Engineer: An arginine ends the chain of our target, the bacterial mitomycin resistance protein, beside a mostly helical site.

The target reads: MNPTKVCRTRLYTLTDLPNIGEAMAEDLRLLGYETPQDITGSDPVIMYEMLCAVTGVRQDLCVIDVFWSVTDFLAGQPAQPWWNYTGQRKAYLNEMAKLR

The starting nanobody, numbered sequentially along its chain, reads: EVQLVESGGGLVQPGGSLTLSCAASGFTFIFSIMAWYRQAPGKKRELVAGVTPTGRTTYMDSVKGRFTISRDNAKNSVYLQMNSLRAEDTAVYYCAAAEVINPDYMDFYWGQGTLVTVSS

Here is the predicted structure of the unmutated complex.
């Protein structure tokens, strides 16, 4: 759903979540998530790893940004476009790479 | 050479407990996401639990409250404590790792698996 249309008190299906269309909702179901509440407390980088493992396909890293937008929203942060998370995802992965 | 070596699998009665261990080498363990997956005969491989370098965890719903993932960075090891085991937990359990290679690329590694059988 477009983040500007998300209503926190009407989270019934996965597509009610910010940045989640039908394709991403199918991906979330592959991970075993049936409802928005099932995602609460999950880590977006672990969710990305799971999707790559389940599909056997290396997913675009922007999928982490979509998942992060969802997990932050469920943790109480405002619904935001997924691209607002690209900077922090790159910073996170860069920090991990530098510590190698 | 990357190695993930699982151990601790075996035969257990329903309601019993097992601890799985995974010893890791050949990559930067302390900054990798570690996970346990399982695959039952005729089923898709599924995530059981994952843990980030900072200790954040994710569990599949069917194991939540029964299984606990933990990591020991000093020993380059990850563990899965499995309690209240059920027949449907019967599967080969795989250790997995996701290593950040650069800000635009992660690599994934798999262990050989350890069999857990929960007899009815």
């Amino acid at each position: 759903m477009n983040p500007t249309k998300v209503c926190r008190t009407r989270l019934y299906t996965l597509t009610d979540l910010p940045n989640i269309g039908e394709a991403m909702a199918e991906d979330l179901r592959l991970l075993g998530y049936e409802t928005p509440q099932d995602i609460t407390g999950s880590d977006p980088v672990i969710m990305y790893e799971m999707l790559c493992a389940v599909t056997g396909v290396r997913q675009d890293l922007c999928v982490i940004d979509v998942f992060w937008s969802v997990t932050d929203f469920l943790a109480g942060q405002p619904a935001q476009p997924w691209w607002n998370y690209t900077g922090q995802r790159k910073a996170y992965l860069n920090e991990m790479a530098k510590l190698r | 050479e990357v190695q993930l070596v699982e151990s601790g699998g075996g035969l257990v009665q329903p309601g019993g407990s097992l601890t799985l261990s995974c010893a890791a080498s050949g990559f930067t363990f302390i900054f990798s996401i570690m996970a346990w997956y399982r695959q039952a005969p005729g089923k898709k491989r599924e995530l059981v639990a994952g843990v980030t370098p900072t200790g954040r965890t994710t569990y599949m719903d069917s194991v939540k409250g029964r299984f606990t993932i933990s990591r020991d960075n000093a020993k380059n090891s990850v563990y899965l404590q499995m309690n209240s085991l059920r027949a449907e937990d019967t599967a080969v359990y795989y250790c997995a790792a996701a290593e950040v290679i650069n800000p635009d690329y992660m690599d994934f590694y798999w262990g050989q698996g350890t069999l857990v059988t929960v007899s009815s």

Analyst: The structures and binding effects are plausible, but all are computed rather than measured.

Engineer: What does V100M do in the binder's CDR3 loop?

Analyst: The starting design has no reliable placement, so valine's partners are unknown. The modelled interaction gets weaker. Methionine's placement is also uncertain, leaving the loss unexplained.

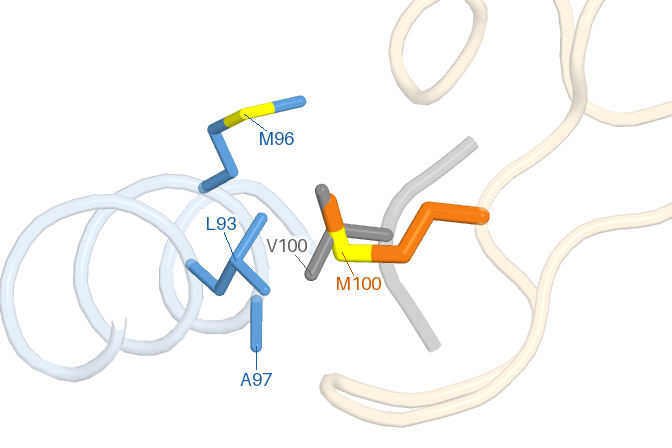
V100M is shown near target L93, M96 and A97, with the old side chain gray, the new orange and target residues blue. Each close-up shows one of several predicted models, with close polar atoms joined by dashes; the text follows the consensus of the predictions, so the two can differ.

Engineer: And Y105N, in the same loop?

Analyst: Tyrosine's partners are likewise unknown. The predicted interaction weakens, with no dependable pose to say why.

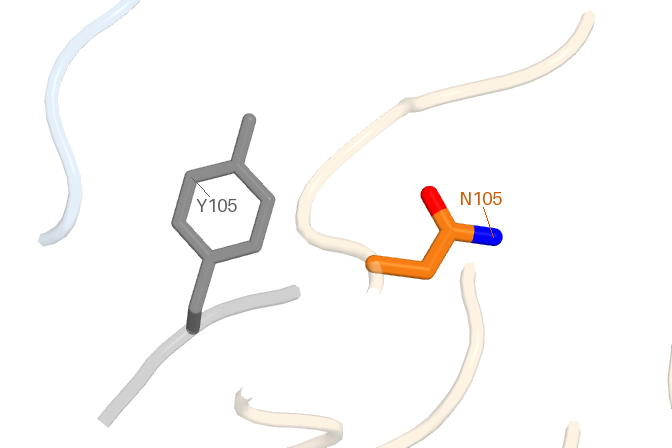
Y105N is shown with the old binder overlaid on the new pose.

Engineer: What about I101Y, also in CDR3?

Analyst: Isoleucine has no assignable contacts. The modelled interaction stays about level and the pose remains unsettled, so the start is still the working design.

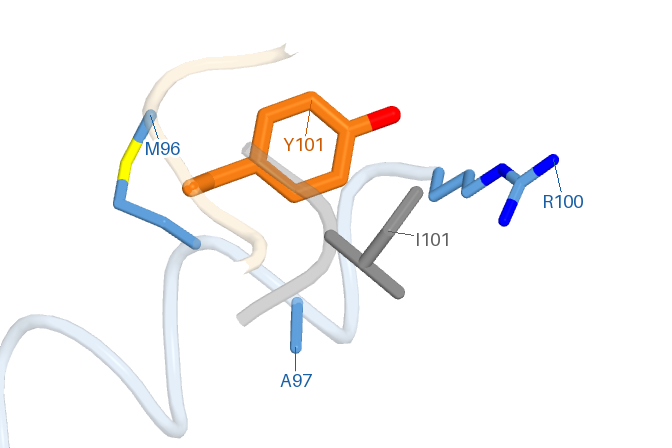
I101Y is overlaid near target M96, A97 and R100.

Engineer: How does T54D fare in CDR2?

Analyst: Threonine's contacts are uncertain too. The modelled interaction gets stronger, and this variant becomes the working design. A credible pose emerges, although aspartate only grazes target Y92, too little to explain the gain.

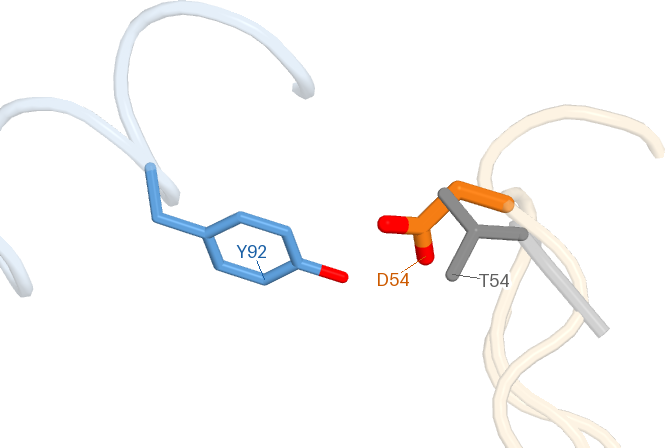
T54D is shown beside target Y92.

Engineer: Back in CDR3, what about Y105G?

Analyst: Tyrosine lies against target R58 and hydrogen-bonds to it. The predicted interaction hardly changes, and tyrosine stays. Glycine merely brushes target R58 and L61, so the ring seems dispensable here, though asparagine fares worse in the starting design.

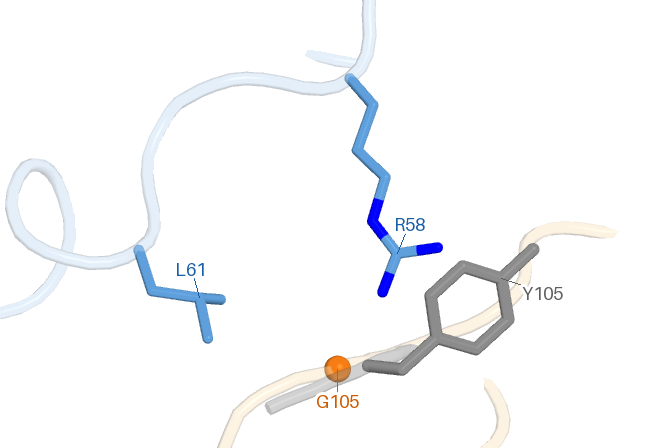
Y105G is shown with target R58 and L61.

Engineer: And F31Y in CDR1?

Analyst: Phenylalanine rests on target L99. Modelled strength is much the same, so the replacement is left out. Tyrosine meets the same leucine, its hydroxyl apparently adding little.

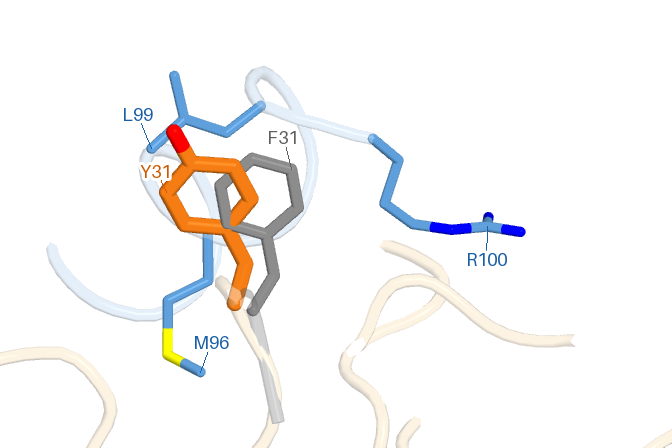
F31Y is shown near target M96, L99 and R100.

Engineer: What if F31V replaces that ring against target L99?

Analyst: The modelled interaction gets much stronger, and valine joins the working design. It touches target M96, L99 and R100, while binder T28 reaches target R100 and binder I33 and Y37 gain contacts with target E49. A compact hydrophobic group probably lets the wider surface settle closer.

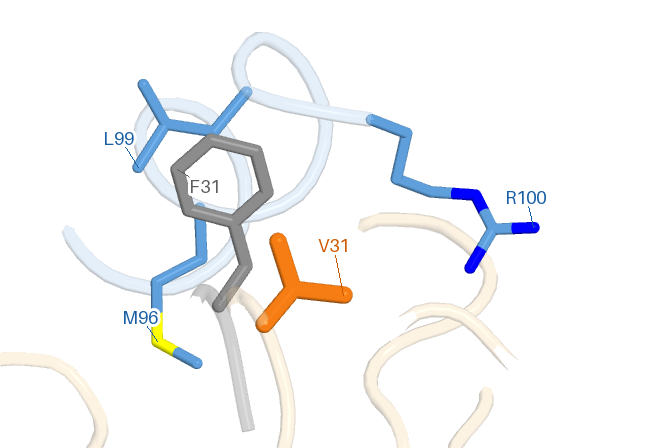
F31V is shown with target M96, L99 and R100.

Engineer: What happens with E99Q in CDR3?

Analyst: Glutamate forms a salt bridge with target R100. The predicted interaction becomes far weaker. Glutamine still touches the arginine but is neutral, which suggests that the charge matters.

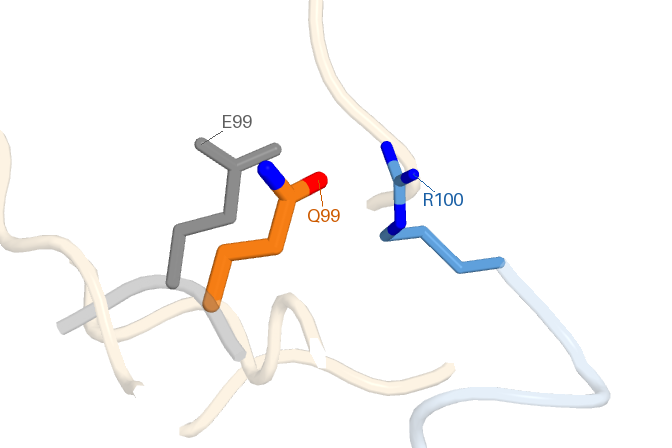
E99Q is shown beside target R100.

Engineer: And T58R in CDR2?

Analyst: Threonine contacts target S42 and I46 and hydrogen-bonds to the target's D43 backbone. The modelled interaction weakens sharply. Arginine gains a hydrogen bond to target Y33 but loses the backbone bond, probably a poor exchange.

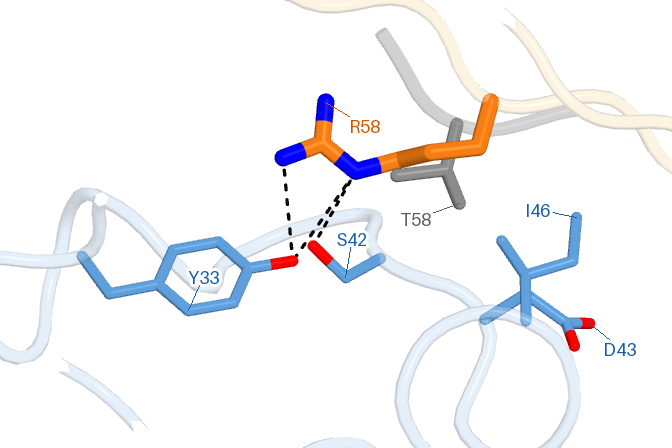
T58R is shown among target Y33, S42, D43 and I46.

Engineer: How about G50F, in that same loop?

Analyst: Glycine scarcely reaches target I46. This variant's predicted interaction is much weaker. The ring lies on that isoleucine, but binder I33, Y37 and R56 lose contacts, as though its bulk props the surfaces apart.

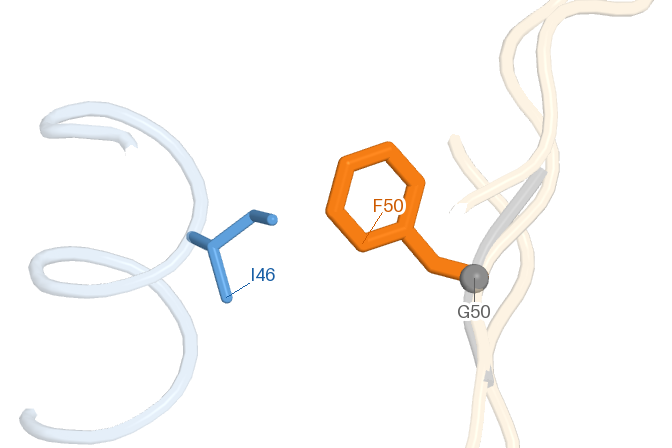
G50F is overlaid beside target I46.

Engineer: What does T58I do, given threonine's packing and its bond to the target's D43 backbone?

Analyst: It greatly weakens the modelled interaction. Isoleucine touches target S42, D43 and I46, but its side chain cannot hydrogen-bond, and extra packing apparently cannot compensate.

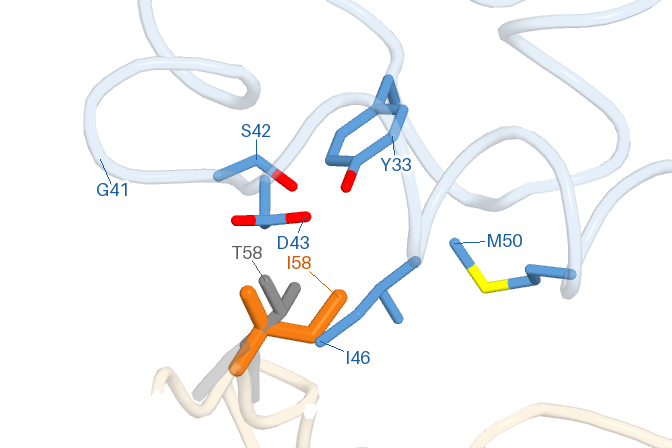
T58I is shown near target S42, D43 and I46.

Engineer: And P103F in CDR3?

Analyst: Proline nestles against target L93, N94 and A97. The predicted interaction gets weaker. Of those, phenylalanine keeps only N94, so the smaller, rigid ring probably fits this helix better.

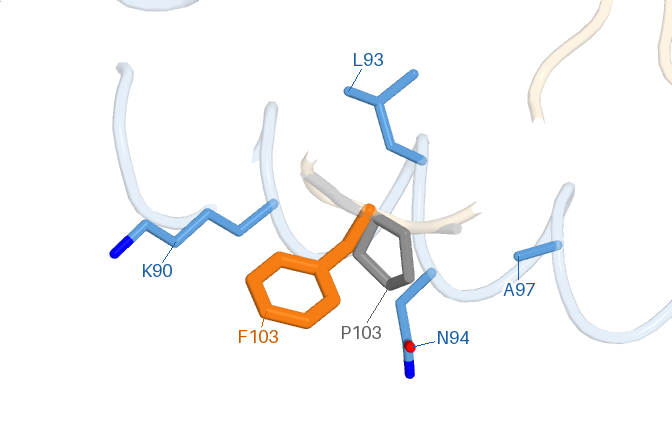
P103F is shown with target K90, L93, N94 and A97.

Engineer: What about T58Q, replacing the threonine that meets target S42, D43 and I46?

Analyst: The modelled interaction strengthens, and glutamine enters the working design. It keeps the packing and the bond to the target's D43 backbone, and adds a hydrogen bond to target Y33. Arginine also reaches that tyrosine, so the likely advantage is making both bonds together.

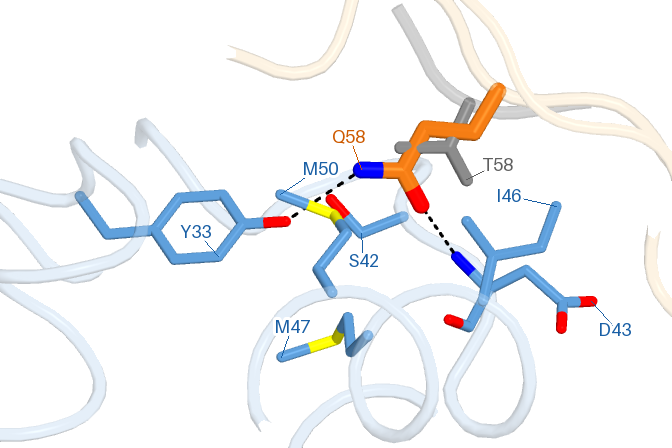
T58Q is shown among target Y33, S42, D43 and I46.

Engineer: Nearby in CDR2, what does R56S do?

Analyst: Arginine makes a salt bridge with target D43. The predicted interaction comes out weaker. Serine hydrogen-bonds to that aspartate, presumably an incomplete substitute for paired charges.

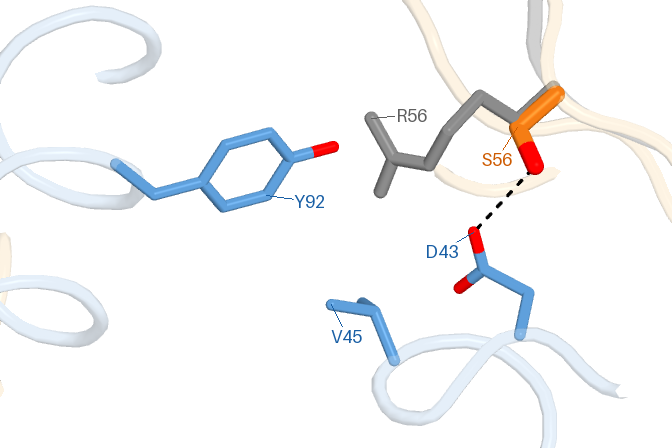
R56S is shown with target D43, V45 and Y92.

Engineer: And F108P in CDR3?

Analyst: Phenylalanine sits against target E49 and C52. The modelled interaction weakens. Proline touches target A53 instead, the pose shifts, and binder Y37 loses its hold on target E49. The aromatic ring may help set the binder's orientation.

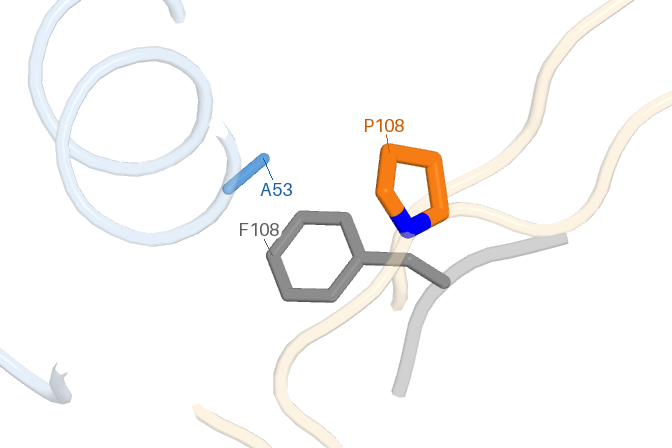
F108P is overlaid beside target A53.

Engineer: What about G50Y, where glycine just skims target I46?

Analyst: The predicted interaction gets far weaker. Tyrosine contacts target I46 and hydrogen-bonds to target D43, but binder I33 and T52 lose packing. As with phenylalanine, there seems to be too little room for a ring.

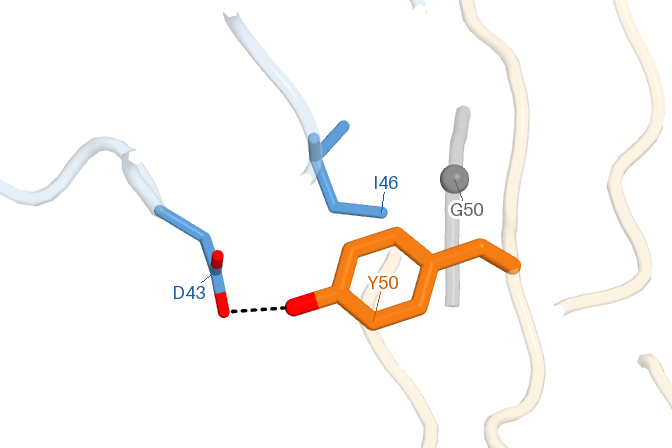
G50Y is shown with target D43 and I46.

Engineer: How does T52S fare in CDR2?

Analyst: Threonine leans on target I46. The replacement weakens the modelled interaction. Serine only brushes target I46 and Y92, suggesting that threonine's methyl group supplies useful packing.

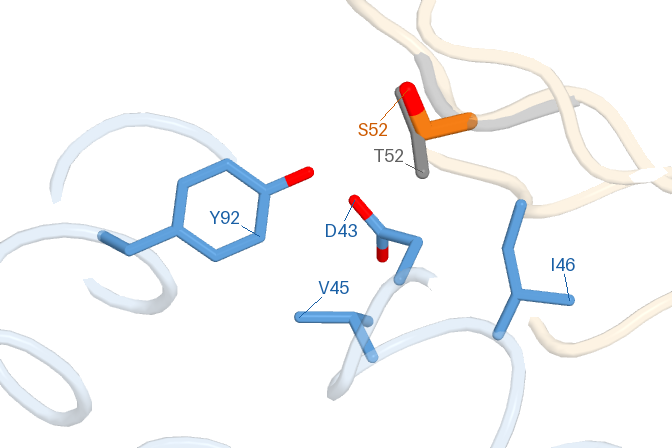
T52S is shown near target I46 and Y92.

Engineer: And V31Y, where valine touches target M96, L99 and R100?

Analyst: The predicted interaction is weaker. Tyrosine keeps those partners and hydrogen-bonds to the target backbone at L99 and R100, yet binder T28 and V100 lose contacts. A ring here probably costs more elsewhere than it gains locally.

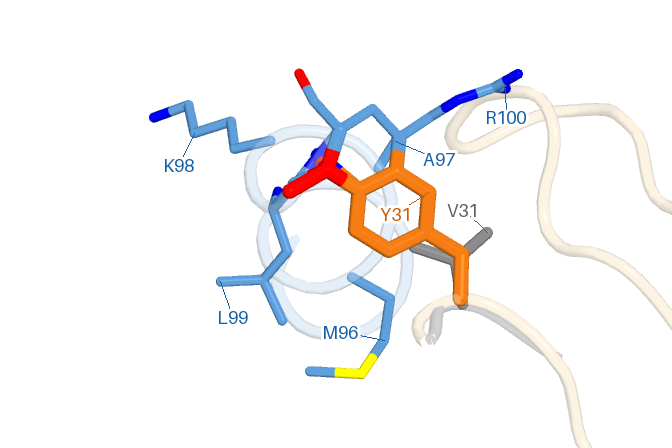
V31Y is shown beside target M96, L99 and R100.

Engineer: What does Q58K do?

Analyst: Glutamine bonds to target Y33 and the target's D43 backbone. The modelled interaction gets much weaker. Lysine touches target Y33 and I46 but makes neither bond. As with arginine and isoleucine, the missing backbone bond is the likely cost.

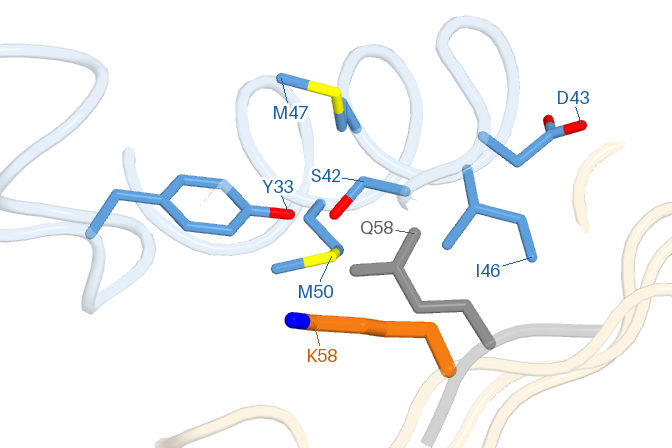
Q58K is shown among target Y33, S42, D43 and I46.

Engineer: Which variant ranks highest overall?

Analyst: The one carrying F31V, T54D and T58Q, with a confidently predicted interface and a far stronger modelled interaction than the start.

It reads: EVQLVESGGGLVQPGGSLTLSCAASGFTFIVSIMAWYRQAPGKKRELVAGVTPDGRTQYMDSVKGRFTISRDNAKNSVYLQMNSLRAEDTAVYYCAAAEVINPDYMDFYWGQGTLVTVSS

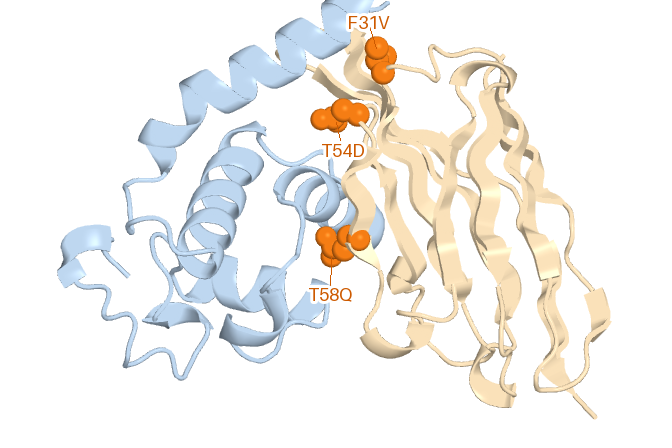
The whole complex shows the target in pale blue, the binder in pale orange and the replaced side chains as orange spheres.

Engineer: So what does this target want from a binder?

Analyst: Along the target's last helix and tail, the predictions favor compact hydrophobic side chains, the binder's V31 and P103, with a negative charge at binder position 99 facing target R100. Around target D43 and I46, they favor binder R56 for its positive charge, T52 for packing, and a neutral polar residue at binder position 58 that bonds to the backbone, preferably glutamine. They also favor binder D54, which hydrogen-bonds to target Y92 in this design, and the binder's aromatic F108 against target E49 and C52.

They disfavor aromatic rings at binder positions 31, 50 and 103, neutralizing binder R56 or E99, and positive or purely hydrophobic side chains at binder position 58. An added contact seems to help only if the surrounding fit survives.